Biochemist: What is the target, and where is its site?

Structural biologist: It is a bacterial four helix bundle protein. The modelled nanobody site is mostly helical and brings together residues near both ends of the chain, mixing hydrophobic and charged side chains.

Biochemist: The target sequence is: MNVKTFKDLIVWQKAHKLTLEIYKATKIFPKEEKFGIVSQIRRSSSAIPTNIVEGFKRRTTRDYLHFINIADASLEETKYLLLLAHDLGYLKDKEYKELLCDYEEISRMIGVLEKSLKHRL

The starting nanobody is: QVQLVESGGGLVQPGGSLRLSCAASGFTFGDSRMIWVRQAPGKGPEWIAYIESDGYTSRDDSTKGRFTISRDNAKNTLYLQMTSLKPEDTALYYCARDEYGLLRPDYRGPGTQVTVSS

Folding the sequences together gives this model.
Amino acid sequence: MNVKTFKDLIVWQKAHKLTLEIYKATKIFPKEEKFGIVSQIRRSSSAIPTNIVEGFKRRTTRDYLHFINIADASLEETKYLLLLAHDLGYLKDKEYKELLCDYEEISRMIGVLEKSLKHRL
Amino acid sequence: QVQLVESGGGLVQPGGSLRLSCAASGFTFGDSRMIWVRQAPGKGPEWIAYIESDGYTSRDDSTKGRFTISRDNAKNTLYLQMTSLKPEDTALYYCARDEYGLLRPDYRGPGTQVTVSS
């Protein structure tokens, strides 16, 4: 094990893939949402892998945990915005359910990581 | 100390099946997340699947449902059931213990070669 990069993180790979799916799914949202839910969900979804990357480079466990907590909060925001988009009719049932299930997997992974990091404090 | 030993690889024709095993010792296997990773010639490592200590398995479509990870905590053994094998699956397959959701585990086995060709 020689060089470590954030691309080696499974949780990052999954979060990045989902961010791309959000950008794809929101392309067909109504134009009036461009600066509304489209902007909001793209920001919250991209914040997840961004904060994982930020935490990965921190030198202390406490700093790392801090960024993982921010990613976790951004994930919850993304889940709410998915629900909102679905209730507004912007996402079909099948697409909403698949996205939600995939974000719940990341939520589980983050929870395990948070627990492991807290144990090391 | 920590030891992981893979077995079950070999030469197989396209469409075939293999079951890989990973025998673990030197740590509490039942408390550990385990992963299967593969590395094809000239490529970087690619994770295949993970399984948590409680049996939860990765949501992953990279193999499109062809590979299934499982564990037997009583035997300290991790498994990868591979079906519908393709030439693209040719790689060194190794298991690893993963503490933090990383592809870069503290310990991995030496791997078992899987070669899929006519």

How are the mutants compared?

Structural biologist: Each is set against the parent sequence, meaning the best design so far. All structures and effects come from computed predictions of the interface, not from measurements. Numbering runs sequentially along each chain, without an antibody scheme.

Biochemist: What does p.Tyr56Asp do in CDR2?

Structural biologist: Binder Tyr56 rests against target Glu105 and Arg108. The mutant is predicted to bind far worse and has no reliable pose. Aspartate probably sacrifices the ring's packing while bringing negative charge near Glu105.

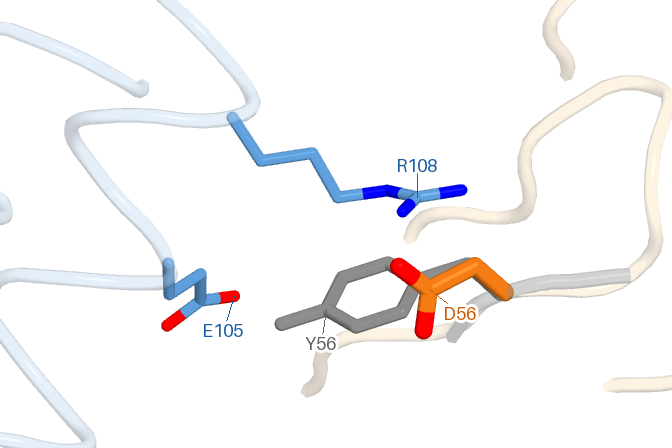
The p.Tyr56Asp replacement on the parent's pose, with the old side chain gray, the new one orange, and target Glu105 and Arg108 blue. In every panel, a dashed line is a polar contact in that particular model; some don't hold up in repeat predictions, and the text doesn't count them.

Biochemist: And p.Tyr50Glu, in the same loop?

Structural biologist: This tyrosine hydrogen bonds to target Glu105 and lies against Met109. Predicted affinity falls steeply, and the binder's placement becomes uncertain. Glutamate would likely repel the tyrosine's former hydrogen bond partner.

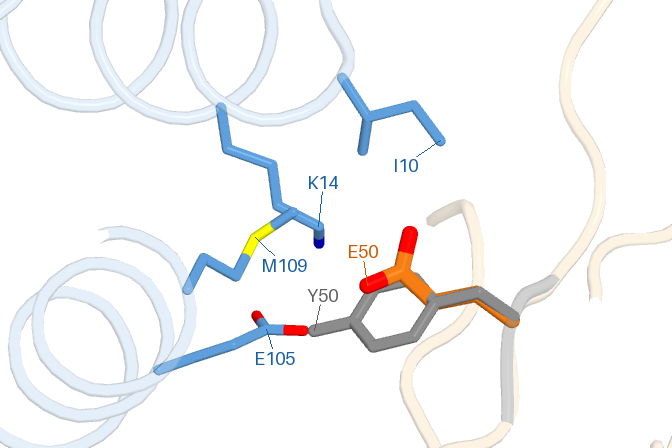
The p.Tyr50Glu replacement on the parent's pose, near target Glu105 and Met109.

Biochemist: What about p.Tyr56Glu?

Structural biologist: Again the ring against target Glu105 and Arg108 goes, and the replacement is expected to hurt badly. No dependable pose emerges, so a longer acid seems no better a substitute for the ring.

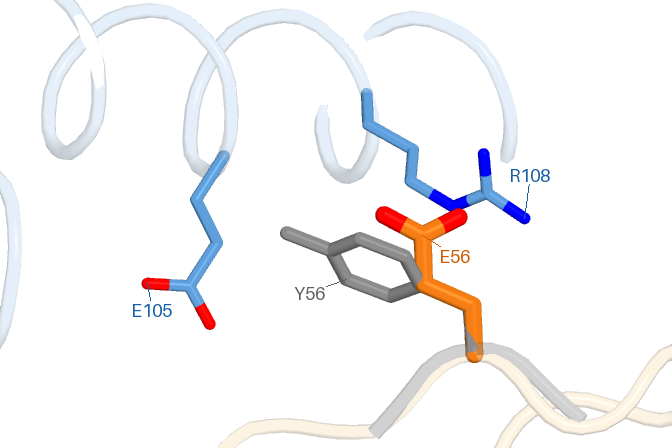
The p.Tyr56Glu replacement on the parent's pose, beside target Glu105 and Arg108.

Biochemist: How does p.Arg59Leu fare?

Structural biologist: Arg59 in CDR2 forms salt bridges with target Glu98 and Asp102, makes backbone hydrogen bonds to Lys14 and Glu105, and packs against Cys101, Asp102 and Glu105. The modelled interface deteriorates sharply, leaving no trustworthy pose. Leucine presumably cannot satisfy this acidic patch.

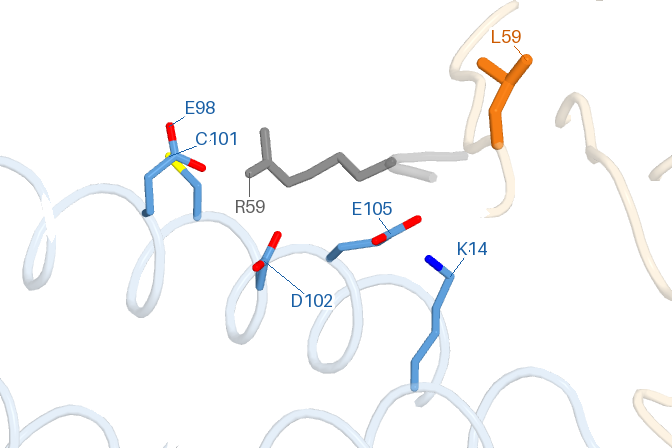
The p.Arg59Leu replacement on the parent's pose, with target Glu98, Asp102 and Glu105.

Biochemist: In CDR3, what happens with p.Leu102Phe?

Structural biologist: The leucine only grazes target Leu9. Phenylalanine is predicted to be strongly deleterious. Without a credible pose the cause is unclear, though the rigid ring may not fit.

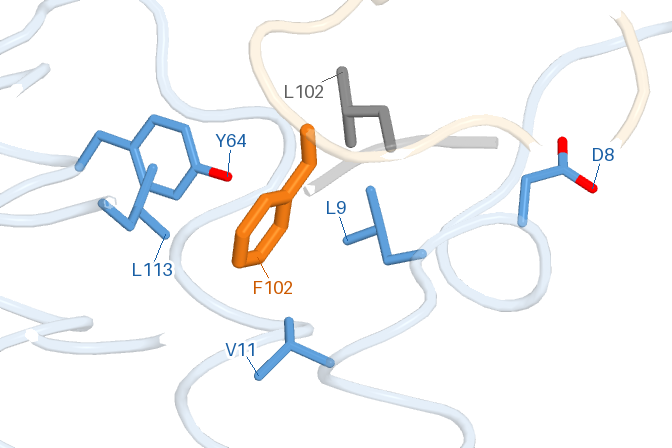
The p.Leu102Phe replacement near target Leu9, Val11 and Leu113.

Biochemist: And p.Arg33Phe in CDR1?

Structural biologist: The arginine brushes target Met109 and Val112. This mutant is predicted to bind worse, and its pose is uncertain. Those faint contacts do not explain the loss.

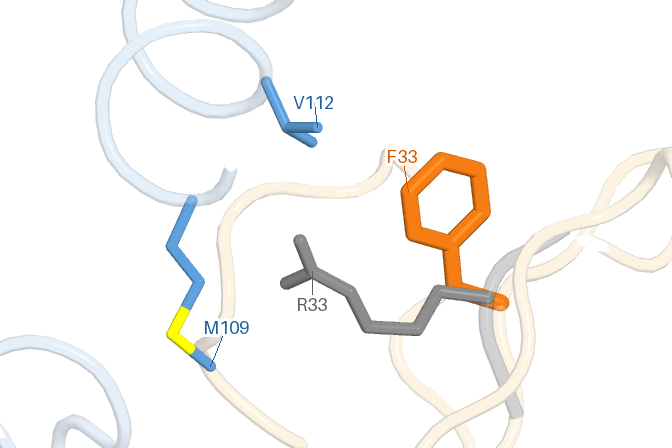
The p.Arg33Phe replacement beside target Met109 and Val112.

Biochemist: What does p.Leu103Glu do?

Structural biologist: Leu103 in CDR3 sits against target Ile10. Predicted affinity rises greatly, and this becomes the parent sequence. The glutamate forms a salt bridge with target Arg120, while binder Ile35 gains packing against target Ile10 and binder Asp60 pairs with target Lys17. The gain plausibly comes from adding complementary charges while keeping Ile10 covered.

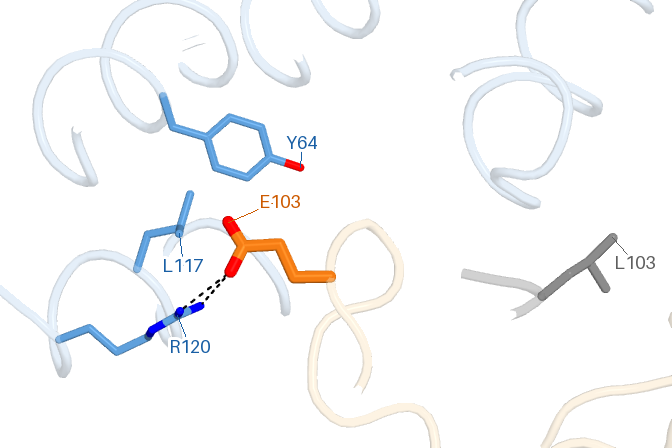
The p.Leu103Glu replacement, with the old binder laid onto the new pose, near target Leu117 and Arg120.

Biochemist: From that parent, what about p.Gly101Trp?

Structural biologist: This CDR3 glycine has only marginal contact with target Leu9. Tryptophan is expected to hurt severely, and no convincing pose results. The loop may need glycine's small size or backbone flexibility.

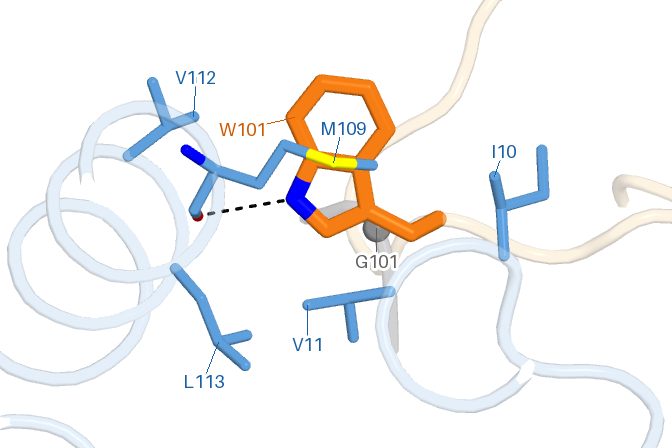
The p.Gly101Trp replacement among target Ile10, Met109 and Leu113.

Biochemist: How about p.Arg59Asn?

Structural biologist: The arginine still bridges to target Glu98 and Asp102. The mutant is predicted to bind much worse and cannot be placed reliably. Since leucine also fares poorly, the position probably needs arginine's reach and positive charge, beyond mere polarity.

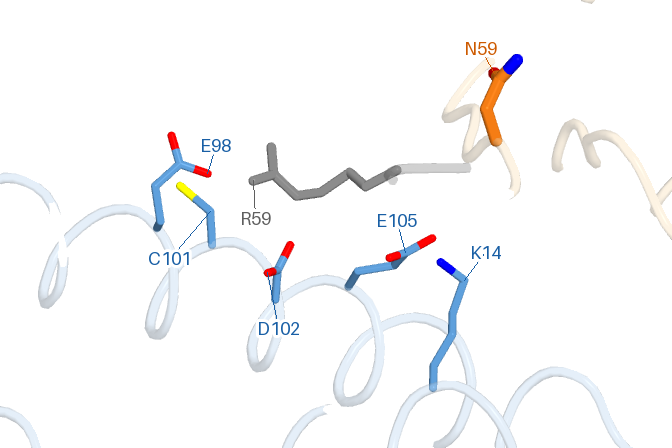
The p.Arg59Asn replacement on the parent's pose, facing target Glu98 and Asp102.

Biochemist: And next door, p.Ser58Arg?

Structural biologist: Ser58 in CDR2 just reaches target Glu105. Predicted affinity falls dramatically, with no settled pose. Although the nearby target surface is acidic, a bulky cation might crowd or repel binder Arg59.

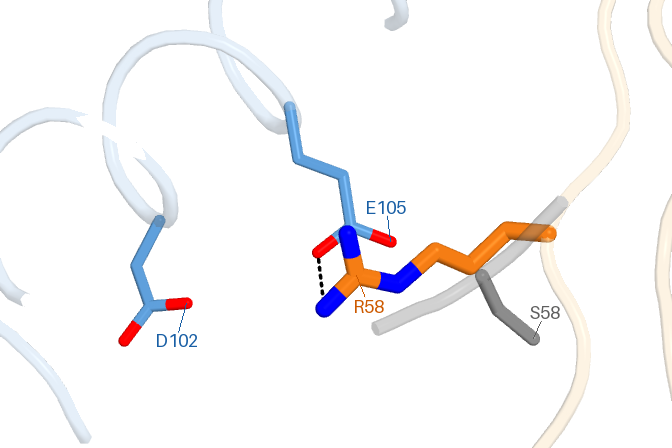
The p.Ser58Arg replacement near target Asp102 and Glu105.

Biochemist: What follows from p.Asp106Tyr?

Structural biologist: This CDR3 aspartate lightly touches target Asn2. The replacement is predicted to be highly deleterious. Tyrosine keeps that faint contact, but binder Arg59 loses its backbone hydrogen bond to target Lys14. The effect may be indirect, as the local contacts do not account for it.

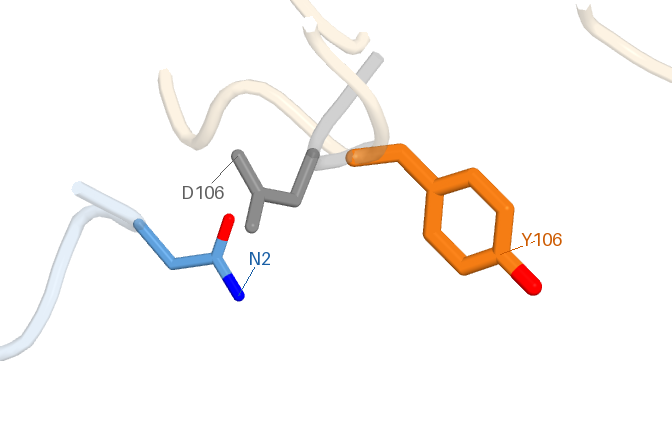
The p.Asp106Tyr replacement beside target Asn2.

Biochemist: What about p.Asp54Ala?

Structural biologist: Asp54 in CDR2 makes a salt bridge with target Arg108. Alanine is predicted to be about neutral, so the parent sequence stays. It has no persistent contact, binder Tyr56 loses its packing against target Glu105, and binder Tyr94 gains a hydrogen bond to the target Met1 backbone. The salt bridge appears dispensable, perhaps because water competes for its charges.

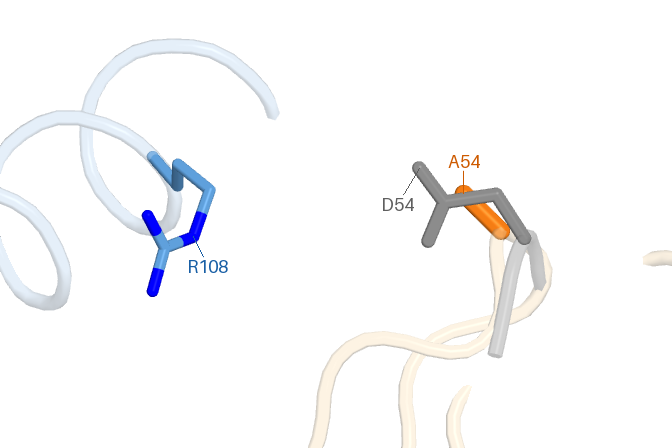
The p.Asp54Ala replacement opposite target Arg108.

Biochemist: How does p.Tyr100Asp compare?

Structural biologist: In the current parent, this CDR3 tyrosine only skims target Leu113 and Ser116. The mutant is predicted to bind better and is carried forward. Aspartate makes a backbone hydrogen bond to target Ser116, plus packing and a salt bridge with Arg120. A short acid seems to suit this basic end of the helix better than a loosely engaged ring.

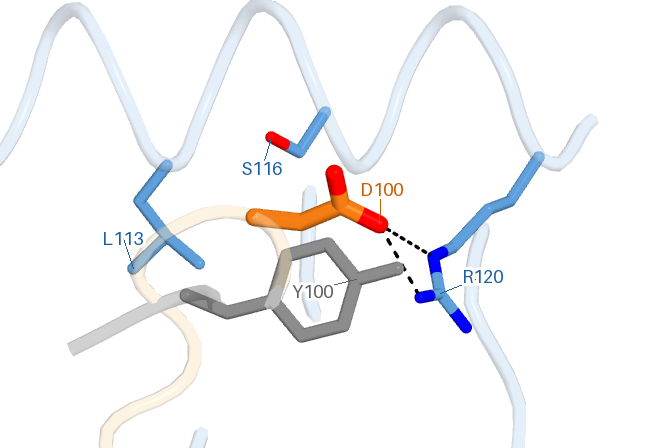
The p.Tyr100Asp replacement with target Leu113, Ser116 and Arg120.

Biochemist: What does p.Tyr56Phe do?

Structural biologist: It removes the hydroxyl from the ring lying against target Glu105 and Arg108. Predicted affinity falls. Phenylalanine keeps both contacts, but binder Asp60 loses its salt bridge to target Lys17. Binder Tyr94 gains a hydrogen bond to target Met1, and binder Leu102 meets target Leu117 and Arg120. Taken with the acidic replacements, this suggests the whole tyrosine matters, though the contacts reveal no role for its hydroxyl.

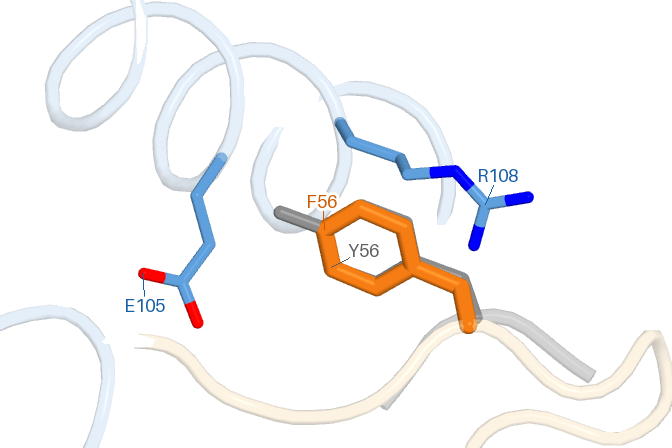
The p.Tyr56Phe replacement beside target Glu105 and Arg108.

Biochemist: And p.Arg104Pro?

Structural biologist: Arg104 in CDR3 has no lasting target contact in this parent. The replacement is expected to hurt. Proline packs against target Lys4, Asp8, Leu9 and Phe56, and binder Arg59 and Leu102 add packing too. However, binder Asp100 loses its hydrogen bond to target Ser116, and binder Glu103 loses its packing against target Leu9 and its hydrogen bond to the Ile10 backbone. Proline may reshape the loop at the expense of more valuable interactions.

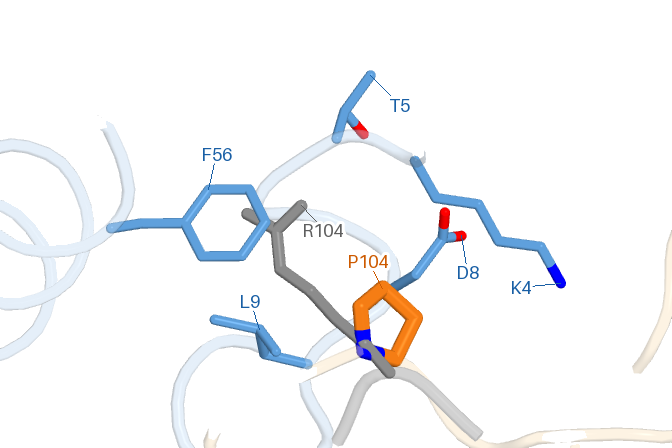
The p.Arg104Pro replacement, with the old binder laid onto the new pose, near target Lys4, Asp8, Leu9 and Phe56.

Biochemist: What happens with p.Tyr50Gln?

Structural biologist: Here the tyrosine contacts target Ile10, Glu105 and Met109, hydrogen bonding to Glu105. The modelled interface deteriorates greatly. Glutamine scarcely reaches Met109. Despite new contacts elsewhere, binder Trp47 loses its hydrogen bond to target Gln13, and binder Arg59 loses target Glu98 and Cys101. As glutamate also does badly, the large phenolic side chain probably supports this whole region.

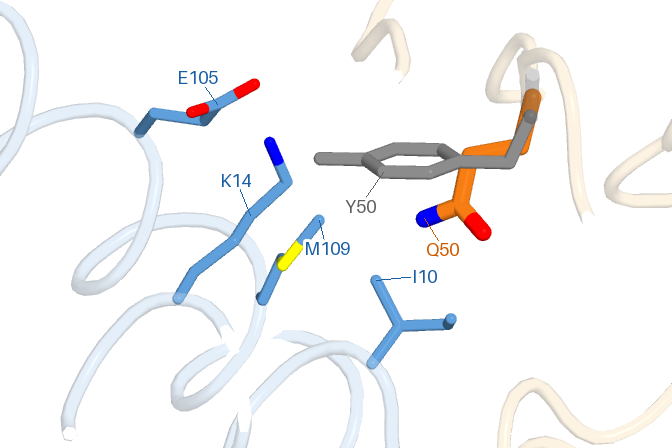
The p.Tyr50Gln replacement among target Ile10, Glu105 and Met109.

Biochemist: How about p.Glu99Val?

Structural biologist: This CDR3 glutamate makes no consistent target contact. Predicted affinity is essentially unchanged, and the parent sequence is retained. Valine finds no partner either. Binder Leu102 trades target Leu113 for Arg120, and binder Tyr94 hydrogen bonds to target Met1, apparently with little net effect.

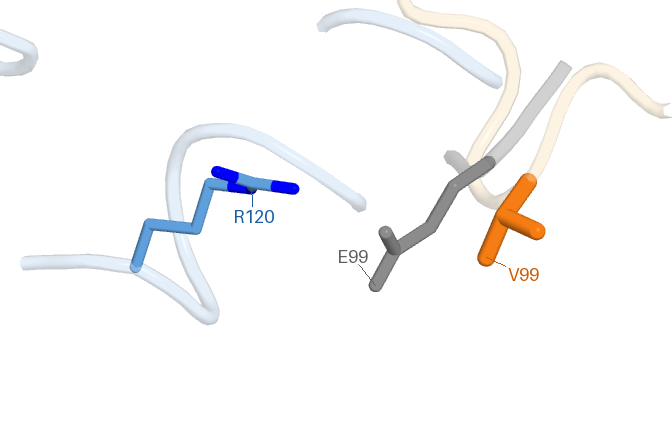
The p.Glu99Val replacement with target Arg120.

Biochemist: And p.Pro105Phe?

Structural biologist: Pro105 in CDR3 makes glancing contact with target Met1. Phenylalanine is predicted to be beneficial and is kept. Its ring settles against target Ile10, which binder Tyr50 releases, while binder Leu102 moves from target Leu113 to Leu117 and Arg120. The larger hydrophobic side chain likely covers Ile10 better, and removing proline may let the loop adjust.

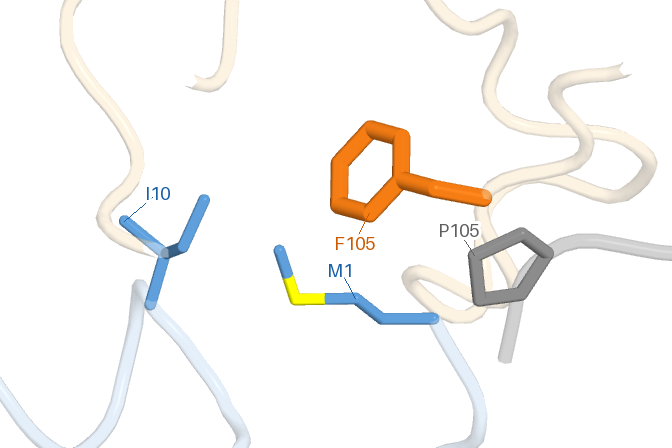
The p.Pro105Phe replacement near target Met1 and Ile10.

Biochemist: Which design is best overall?

Structural biologist: The one combining p.Leu103Glu, p.Tyr100Asp and p.Pro105Phe. It is predicted to bind far better than the start, with a confidently modelled interface. Its sequence is: QVQLVESGGGLVQPGGSLRLSCAASGFTFGDSRMIWVRQAPGKGPEWIAYIESDGYTSRDDSTKGRFTISRDNAKNTLYLQMTSLKPEDTALYYCARDEDGLERFDYRGPGTQVTVSS

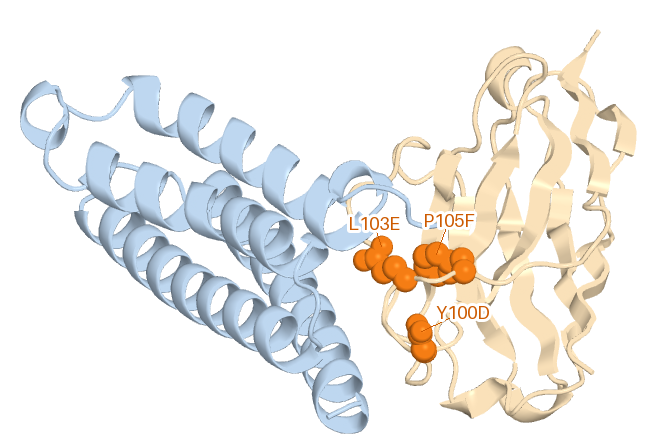
The whole final complex, with the target pale blue, the binder pale orange, and side chains that differ from the start as orange spheres.

Biochemist: So what does this target want from a binder?

Structural biologist: In CDR2, the predictions favor a long cation, Arg59, facing target Glu98 and Asp102, and intact tyrosines at binder positions 50 and 56 around target Glu105, Arg108 and Met109. Framework Trp47 lies against target Ile10 and Lys14 and hydrogen bonds to Gln13, although no mutant tests it.

In CDR3, they favor acids at 100 and 103 and a hydrophobic ring at 105, over target Ile10. In the best design, binder Asp100 holds the salt bridge to target Arg120, while binder Glu103 instead hydrogen bonds to the backbone of target Ile10 and Val11.

Binder positions 54 and 99 look tolerant. The predictions disfavor acids in place of the CDR2 tyrosines, neutral residues at binder position 59, proline at 104, and the bulky replacements at 33, 58, 101, 102 and 106, where a faint contact need not mean room to spare.